# Fitting a helical minibinder to an acidic site on adenosylcobinamide kinase

This site on adenosylcobinamide kinase from Eubacteriales posed a mixed chemical problem: its nonpolar side chains lay among many carboxylates. Covering nonpolar surface is generally favorable, but stripping water from the charged groups beside it has a cost.

Target sequence: MILIIGGAYCGKENFAREYFSVHPVDCTPEEALNAPAILNLHEILWTILELGESTDAYIEQLIMQNPEAVILCDEIGMGVVPVDCLERLWREATGRACYELAKNAEKVIRVVCGIPVFLKD

Starting minibinder, 86 residues: GVIESAITKIIETIIDAPKKAKLAVRLYKDRIAENAKIEDPDERRYLNEKAFKRFITRIKFVPQKFIRVIRDTIENAIETIEEKNN

Predicted structure:
Amino acid sequence: MILIIGGAYCGKENFAREYFSVHPVDCTPEEALNAPAILNLHEILWTILELGESTDAYIEQLIMQNPEAVILCDEIGMGVVPVDCLERLWREATGRACYELAKNAEKVIRVVCGIPVFLKD
Amino acid sequence: GVIESAITKIIETIIDAPKKAKLAVRLYKDRIAENAKIEDPDERRYLNEKAFKRFITRIKFVPQKFIRVIRDTIENAIETIEEKNN
């Protein structure tokens, strides 16, 4: 499993295509369980929360069923505390998801302005 | 035991799927109503397009999960029964 994080429009997708020779795609939460490269994990988590599903259970299932996935996720900032309860849950869920994925990933890479920083290798 | 547990899981999945589908439609309708308050027509069009893409994701996900959960429940029950009989 490979985790690639960074801000929106930071060059994560281009880095994944060039370095890992994968084509990350938008997936439903179910499609991601079998996808070789997942473009927007943070959007998947939002869909799960909107439908009243457990993000923690979903991440456990993703790790179990798709251990070779290349996963791209936007970094959800802690700068401004959102007033919307769902946005707070989403930020927390995304943070927990990335923490669990990083424990199981063989590589964790942060892309900053198109430049990869290998956090775990 | 095994068959009874599998039947319970399938019934729960059948009951849950339409609730999720109704929620997916409600979320779309609510978002379109909120976007209608936006004065800038270009911004409104952009956000409505995004809302529709999210709606499609929700509508696809619900039956995809339903089918997988039912299939996996039946397969696991069959495997368990076969292991006990061998």

Every structure here was computed, and every binding outcome was inferred from those models rather than measured.

In the starting model, the binder's helix 1 lay against target E50, L51 and E53. Helix 2 reached those residues too, along with the target's T28 to E31 stretch, L33, E43, W46 and T47. A script chose each swap and applied it to the template, meaning the best design so far.

## Trial 1: E to A at position 12

Computed binding went up with this swap, and A12 was carried forward. Neither side chain at this helix 1 position made steady contact with the target. Elsewhere, binder K65 settled against target E30, while binder Q64 stopped packing against target E31. Those small shifts did not clearly explain the gain.

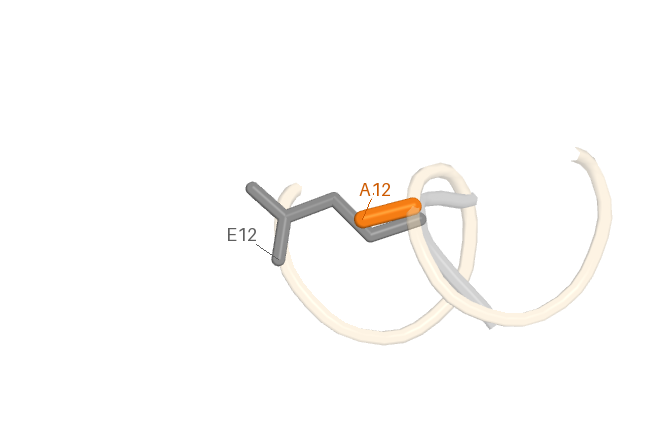
E to A at position 12, with no target residue near enough to draw; close-ups show the old side chain in gray, the new in orange and target residues in blue. Only one of the repeated predictions is pictured each time, with dashes for its possible hydrogen bonds; the text counts only contacts that most of the models share.

## Trial 2: K to L at position 50

Leucine brought a large predicted loss. Binder K50, on helix 2, had no steady partner on the target, yet the variant could not be docked reliably. Removing positive charge may have reduced long-range attraction to the acidic site, but the contacts offered no explanation.

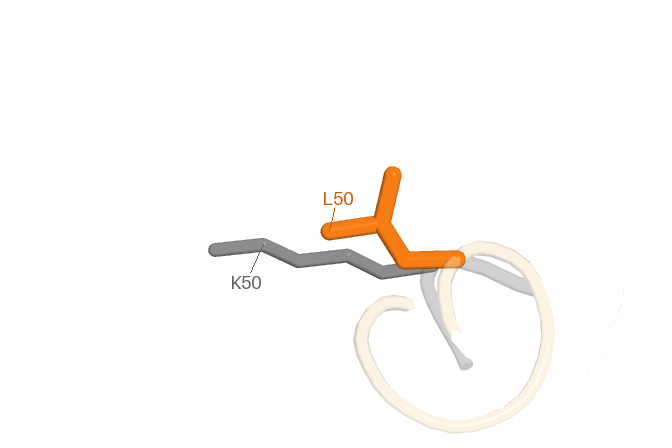
K to L at position 50, overlaid on the template's pose, with no target residue close enough to show.

## Trial 3: F to L at position 61

Predicted affinity was far lower with leucine. From helix 2, binder F61 had rested against target P29, E30 and L51, and without it the model found no convincing placement. A smaller, branched side chain probably could not span the surface covered by the flat ring.

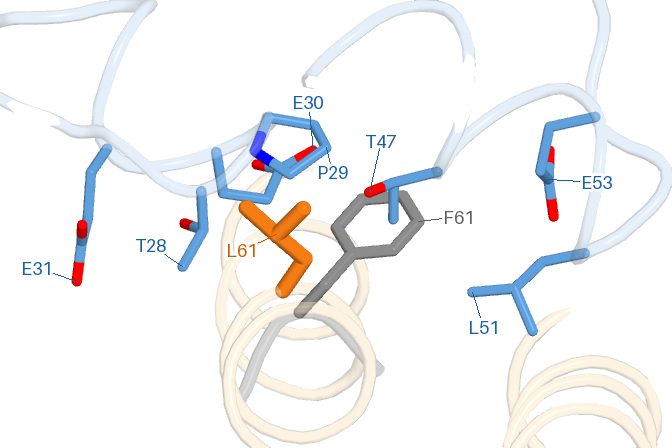
F to L at position 61, on the template's pose, with target T28, P29, E30, L51 and E53.

## Trial 4: K to N at position 20

This helix 1 swap was predicted to weaken binding greatly. Binder K20 had lain against target L51 and E53, hydrogen bonding to the L51 backbone and forming a salt bridge with E53. The variant's pose was uncertain. Short, neutral asparagine presumably lacked both the reach and the charge for that role.

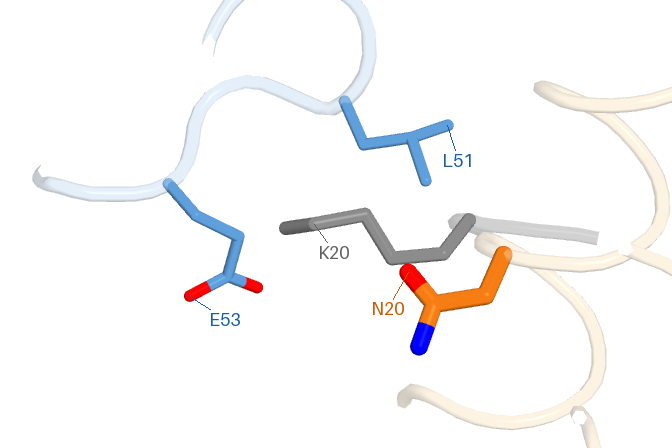
K to N at position 20, on the template's pose, beside target L51 and E53.

## Trial 5: Q to K at position 64

Computed binding went down sharply with lysine. Binder Q64, on helix 2, had hydrogen bonded to target T28 and E31 while touching E30. No dependable pose emerged despite the added positive charge. An amide can both donate and accept hydrogen bonds, and its geometry may have mattered more here than charge.

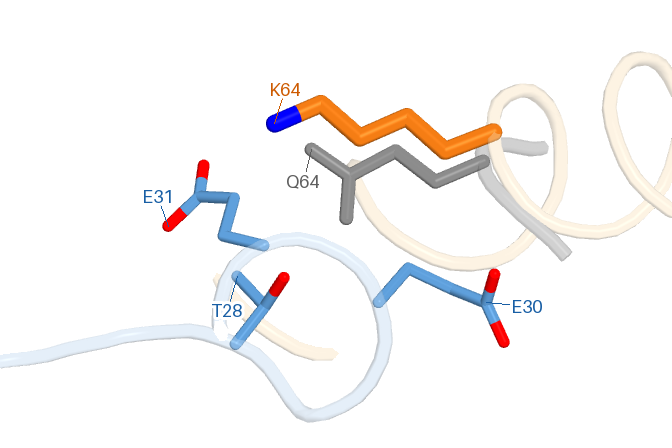
Q to K at position 64, on the template's pose, near target T28, E30 and E31.

## Trial 6: T to R at position 57

Arginine gave a predicted gain and joined A12 in the template. On helix 2, binder T57 had only leaned on target T28. R57 kept that contact, packed against target E43 and formed salt bridges with D26 and E43. Its long, charged side chain likely helped by reaching carboxylates that threonine could not.

The neighbors adjusted too. Binder R54 now paired with target E43 at the expense of E50, and binder F61 added contact with target T28 and I48. Target E53 lost its packing with binder K20, but also its closeness to the like charge of binder D16.

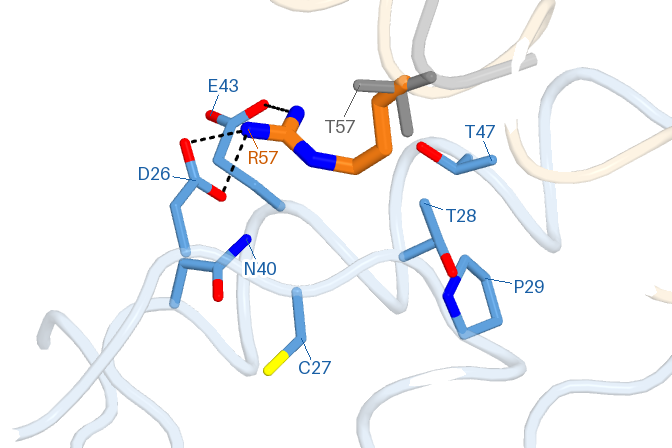
T to R at position 57, with target D26, T28, N40, E43 and T47.

## Trial 7: V to F at position 62

Phenylalanine was expected to hurt badly. Binder V62, on helix 2, had just grazed target L51, and F62 found no steady partner. Packing was lost between binder L23 and target L51, binder F61 and target I48, and binder Q64 and target E31. The extra bulk may have displaced neighboring side chains.

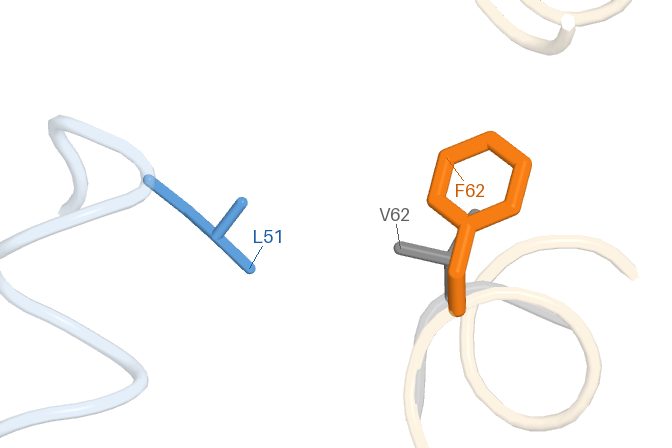
V to F at position 62, near target L51.

## Trial 8: R to F at position 57

A large predicted loss followed this swap. Phenylalanine could not reproduce the salt bridges from binder R57 to target D26 and E43, and the complex was no longer modelled with confidence. Since neutral threonine had supported a pose, the rigid ring probably added a problem beyond the missing charge.

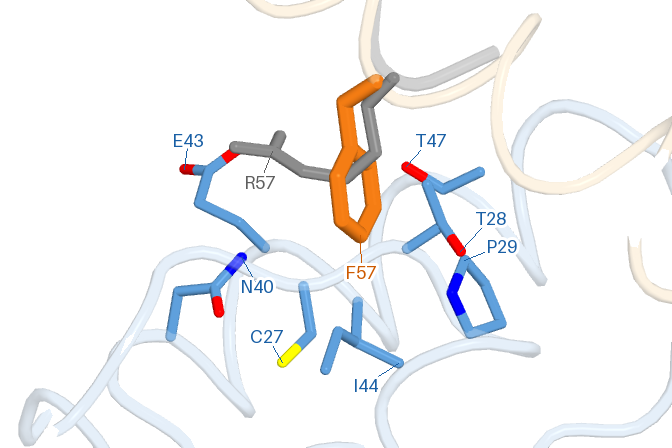
R to F at position 57, on the template's pose, with target T28, N40, E43 and T47.

## Trial 9: F to H at position 61

With histidine, predicted affinity was much lower. Binder F61 had by now been touching target T28, P29, E30, I48 and L51, whereas the variant had no reliable placement. Histidine's ring was likely too small and polar for this patch.

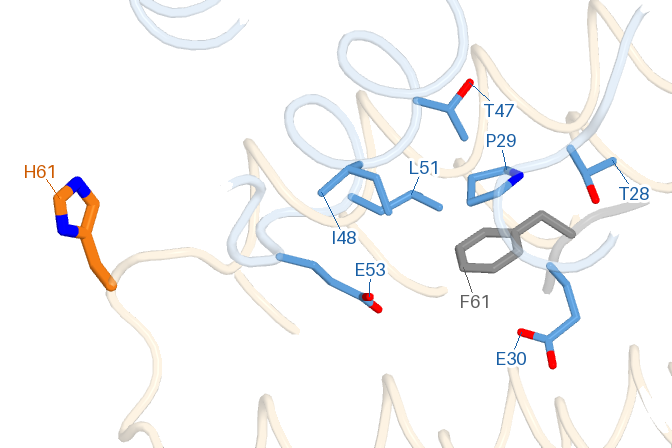
F to H at position 61, on the template's pose, among target P29, E30, I48 and L51.

## Trial 10: L to N at position 23

Asparagine sent computed binding down steeply. Binder L23, on helix 1, had made a leucine-to-leucine contact with target L51, and the swap left the docking uncertain. A polar amide was presumably a poor partner for that hydrocarbon surface, and asparagine also tends to destabilize helices.

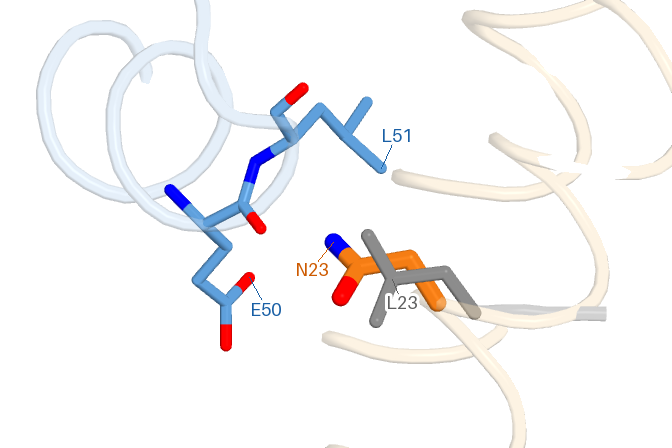
L to N at position 23, on the template's pose, beside target E50 and L51.

## Trial 11: Q to H at position 64

Histidine was predicted to weaken binding severely. It still touched target E30 but lost glutamine's hydrogen bonds and packing with T28 and E31. Binder R57 and F61 also came away from target T28, while target E53 regained contact with binder K20 and sat near binder D16 again. Together with the lysine result, this suggested that glutamine's hydrogen bonds helped seat helix 2.

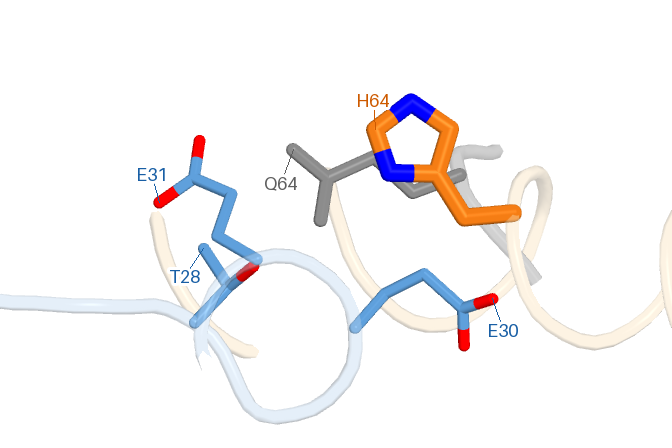
Q to H at position 64, with target T28, E30 and E31.

## Trial 12: L to I at position 23

Predicted affinity was lower with isoleucine. Binder L23 had rested on target L51, but I23 only brushed target E50. Binder K20 picked up packing against target E53, apparently without compensating. The two isomers are similarly hydrophobic, so the position of the branch probably made the difference.

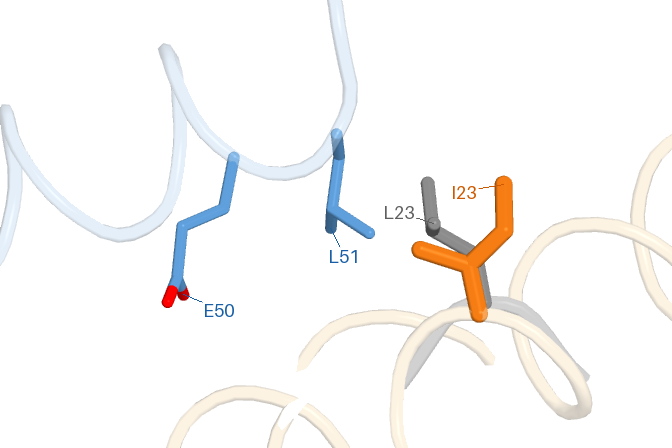
L to I at position 23, next to target E50 and L51.

## Trial 13: R to H at position 68

This helix 2 swap produced a heavy predicted loss. Binder R68 had lain along target E30 and formed a salt bridge with it, and the histidine variant gave no trustworthy pose. Being shorter and mostly uncharged at neutral pH, histidine was unlikely to sustain that pairing.

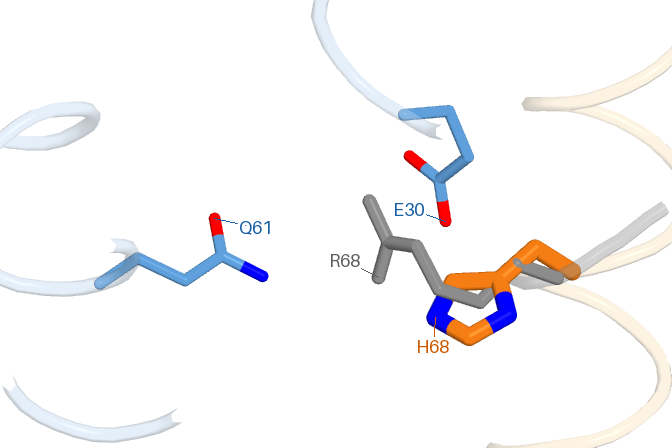
R to H at position 68, on the template's pose, with target E30 and Q61.

## Trial 14: R to I at position 54

Computed binding went far down with isoleucine. On helix 2, binder R54 had combined a salt bridge to target E43 with packing against target W46. The variant could not be placed with confidence, plausibly because isoleucine offered no charge for the carboxylate and too little reach for the indole ring.

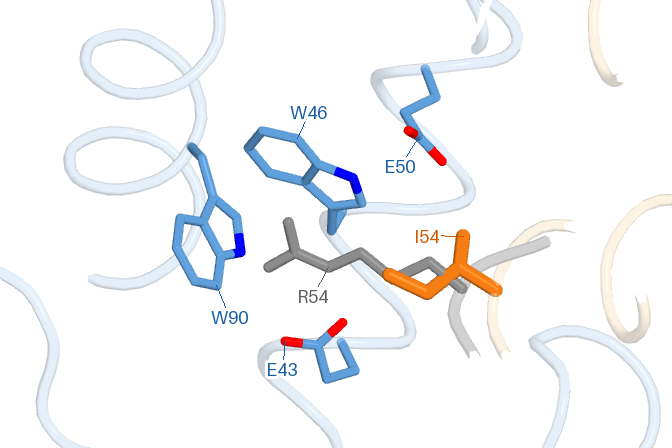
R to I at position 54, on the template's pose, with target E43, W46, E50 and W90.

## Trial 15: F to R at position 61

Arginine here was expected to hurt a great deal. The binder adopted a different pose, in which R61 touched target D26 and formed a salt bridge with it. The ring's contacts with target T28, P29, E30, I48 and L51 were gone. A new ion pair was apparently poor compensation for that broad packing.

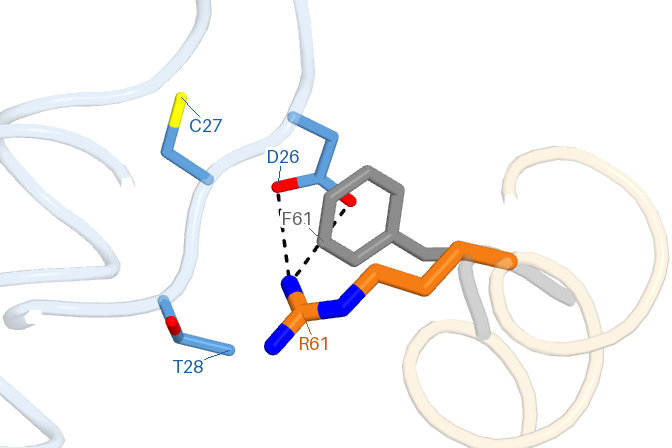
F to R at position 61, with the old binder laid onto the new pose, near target D26, C27 and T28.

## Trial 16: F to Y at position 61

Tyrosine was predicted to strengthen binding, and it entered the template alongside A12 and R57. Binder Y61 kept the ring's packing against target P29, E30, I48 and L51, though not T28, and added packing and a hydrogen bond with target E53. Unlike leucine, histidine or arginine, it preserved the six-membered ring, and its hydroxyl likely supplied the gain at the patch's acidic edge.

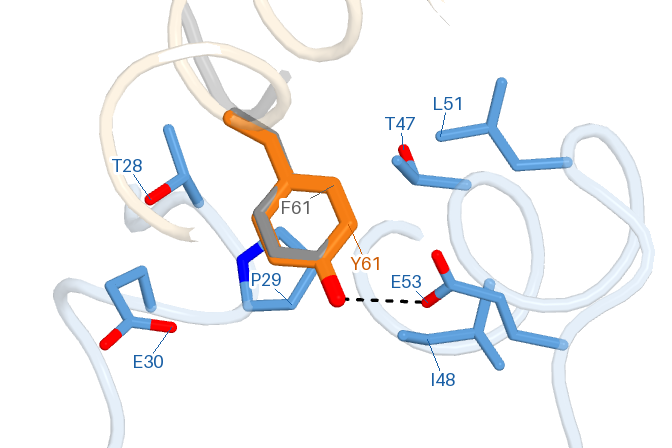
F to Y at position 61, among target P29, E30, I48, L51 and E53.

## Trial 17: I to A at position 15

Computed binding was essentially unchanged with alanine, so the template kept I15. Neither residue at this helix 1 position touched the target consistently, which fit the neutral result.

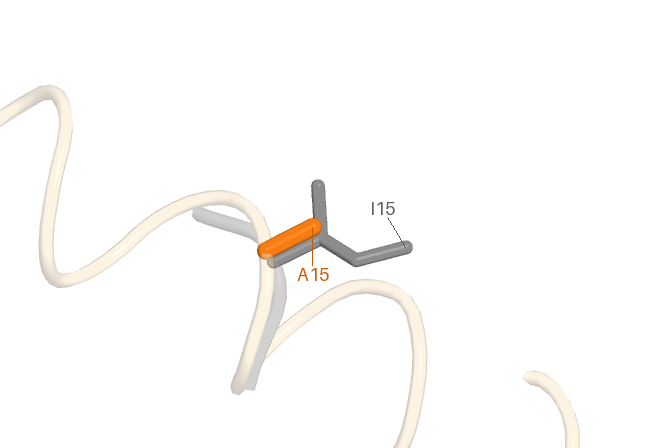
I to A at position 15, with no target residue near enough to draw.

## Trial 18: L to F at position 23

Phenylalanine led to a predicted loss. Like leucine, it lay against target L51, but binder K20 lost its own packing there. The larger ring may have crowded its neighbor. Taken with asparagine and isoleucine, this suggested that the position needed leucine's shape as well as its nonpolar character.

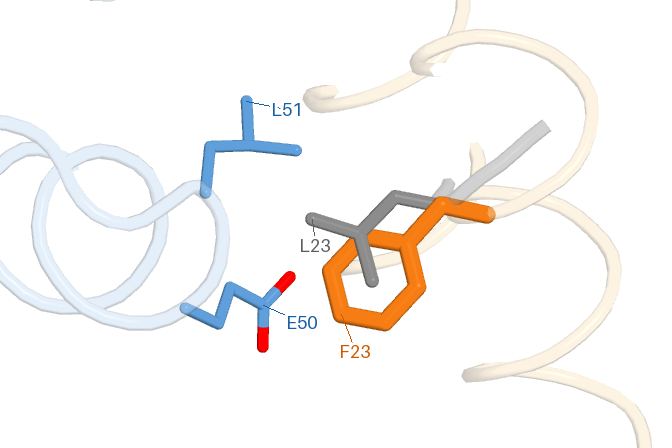
L to F at position 23, beside target E50 and L51.

## Trial 19: R to Y at position 57

Predicted affinity was far lower with tyrosine. Binder R57 had bridged to target D26 and E43 while packing against T28, E43 and T47, and its replacement left no credible pose. As with phenylalanine, a bulky neutral ring seemed ill suited to this acidic spot, even with a hydroxyl attached.

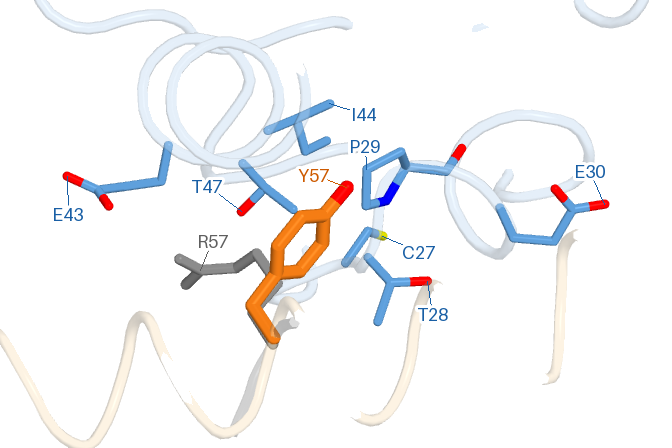
R to Y at position 57, on the template's pose, with target T28, P29, E43 and T47.

## The final design: E to A at position 12, T to R at position 57 and F to Y at position 61

The best design overall was the template from trial 16: GVIESAITKIIATIIDAPKKAKLAVRLYKDRIAENAKIEDPDERRYLNEKAFKRFIRRIKYVPQKFIRVIRDTIENAIETIEEKNN

Its predicted affinity was far higher than that of the starting design, and its interface was modelled with confidence.

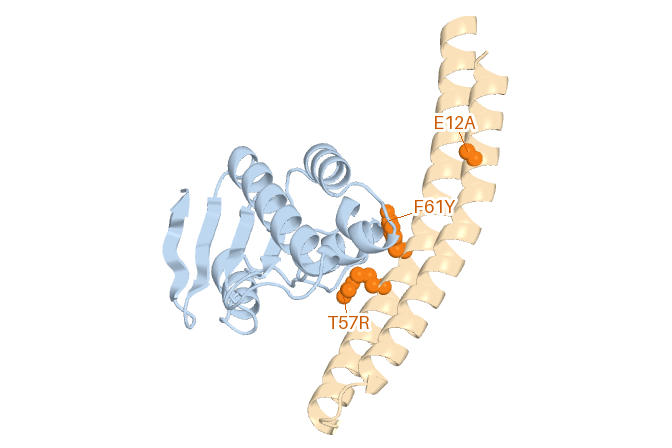
The final complex, with the target in pale blue, the binder in pale orange and the changed side chains A12, R57 and Y61 as orange spheres.

## What the predictions favored

The predictions favored a nonpolar center bordered by long, positively charged side chains. At the center, binder position 61 needed a six-membered aromatic ring over target P29, I48 and L51, preferably tyrosine for its hydrogen bond to E53. Binder position 23 did best with leucine against target L51.

Around the edge, the models favored binder R57 at target D26 and E43, binder R54 at target E43 and W46, binder K20 at target L51 and E53, and binder R68 at target E30. Binder position 64 did best with neutral glutamine, hydrogen bonded to target T28 and E31. Binder L27, R58, K60 and K65 also made contacts but were never varied.

The predictions argued against trading the tested basic residues for neutral ones, even at binder K50, which had no steady contact. They also disfavored aromatic rings at binder positions 23, 57 and 62, and positive charge at 61 or 64. Added charge was expected to help where it reached target carboxylates while preserving the central packing and hydrogen bonds.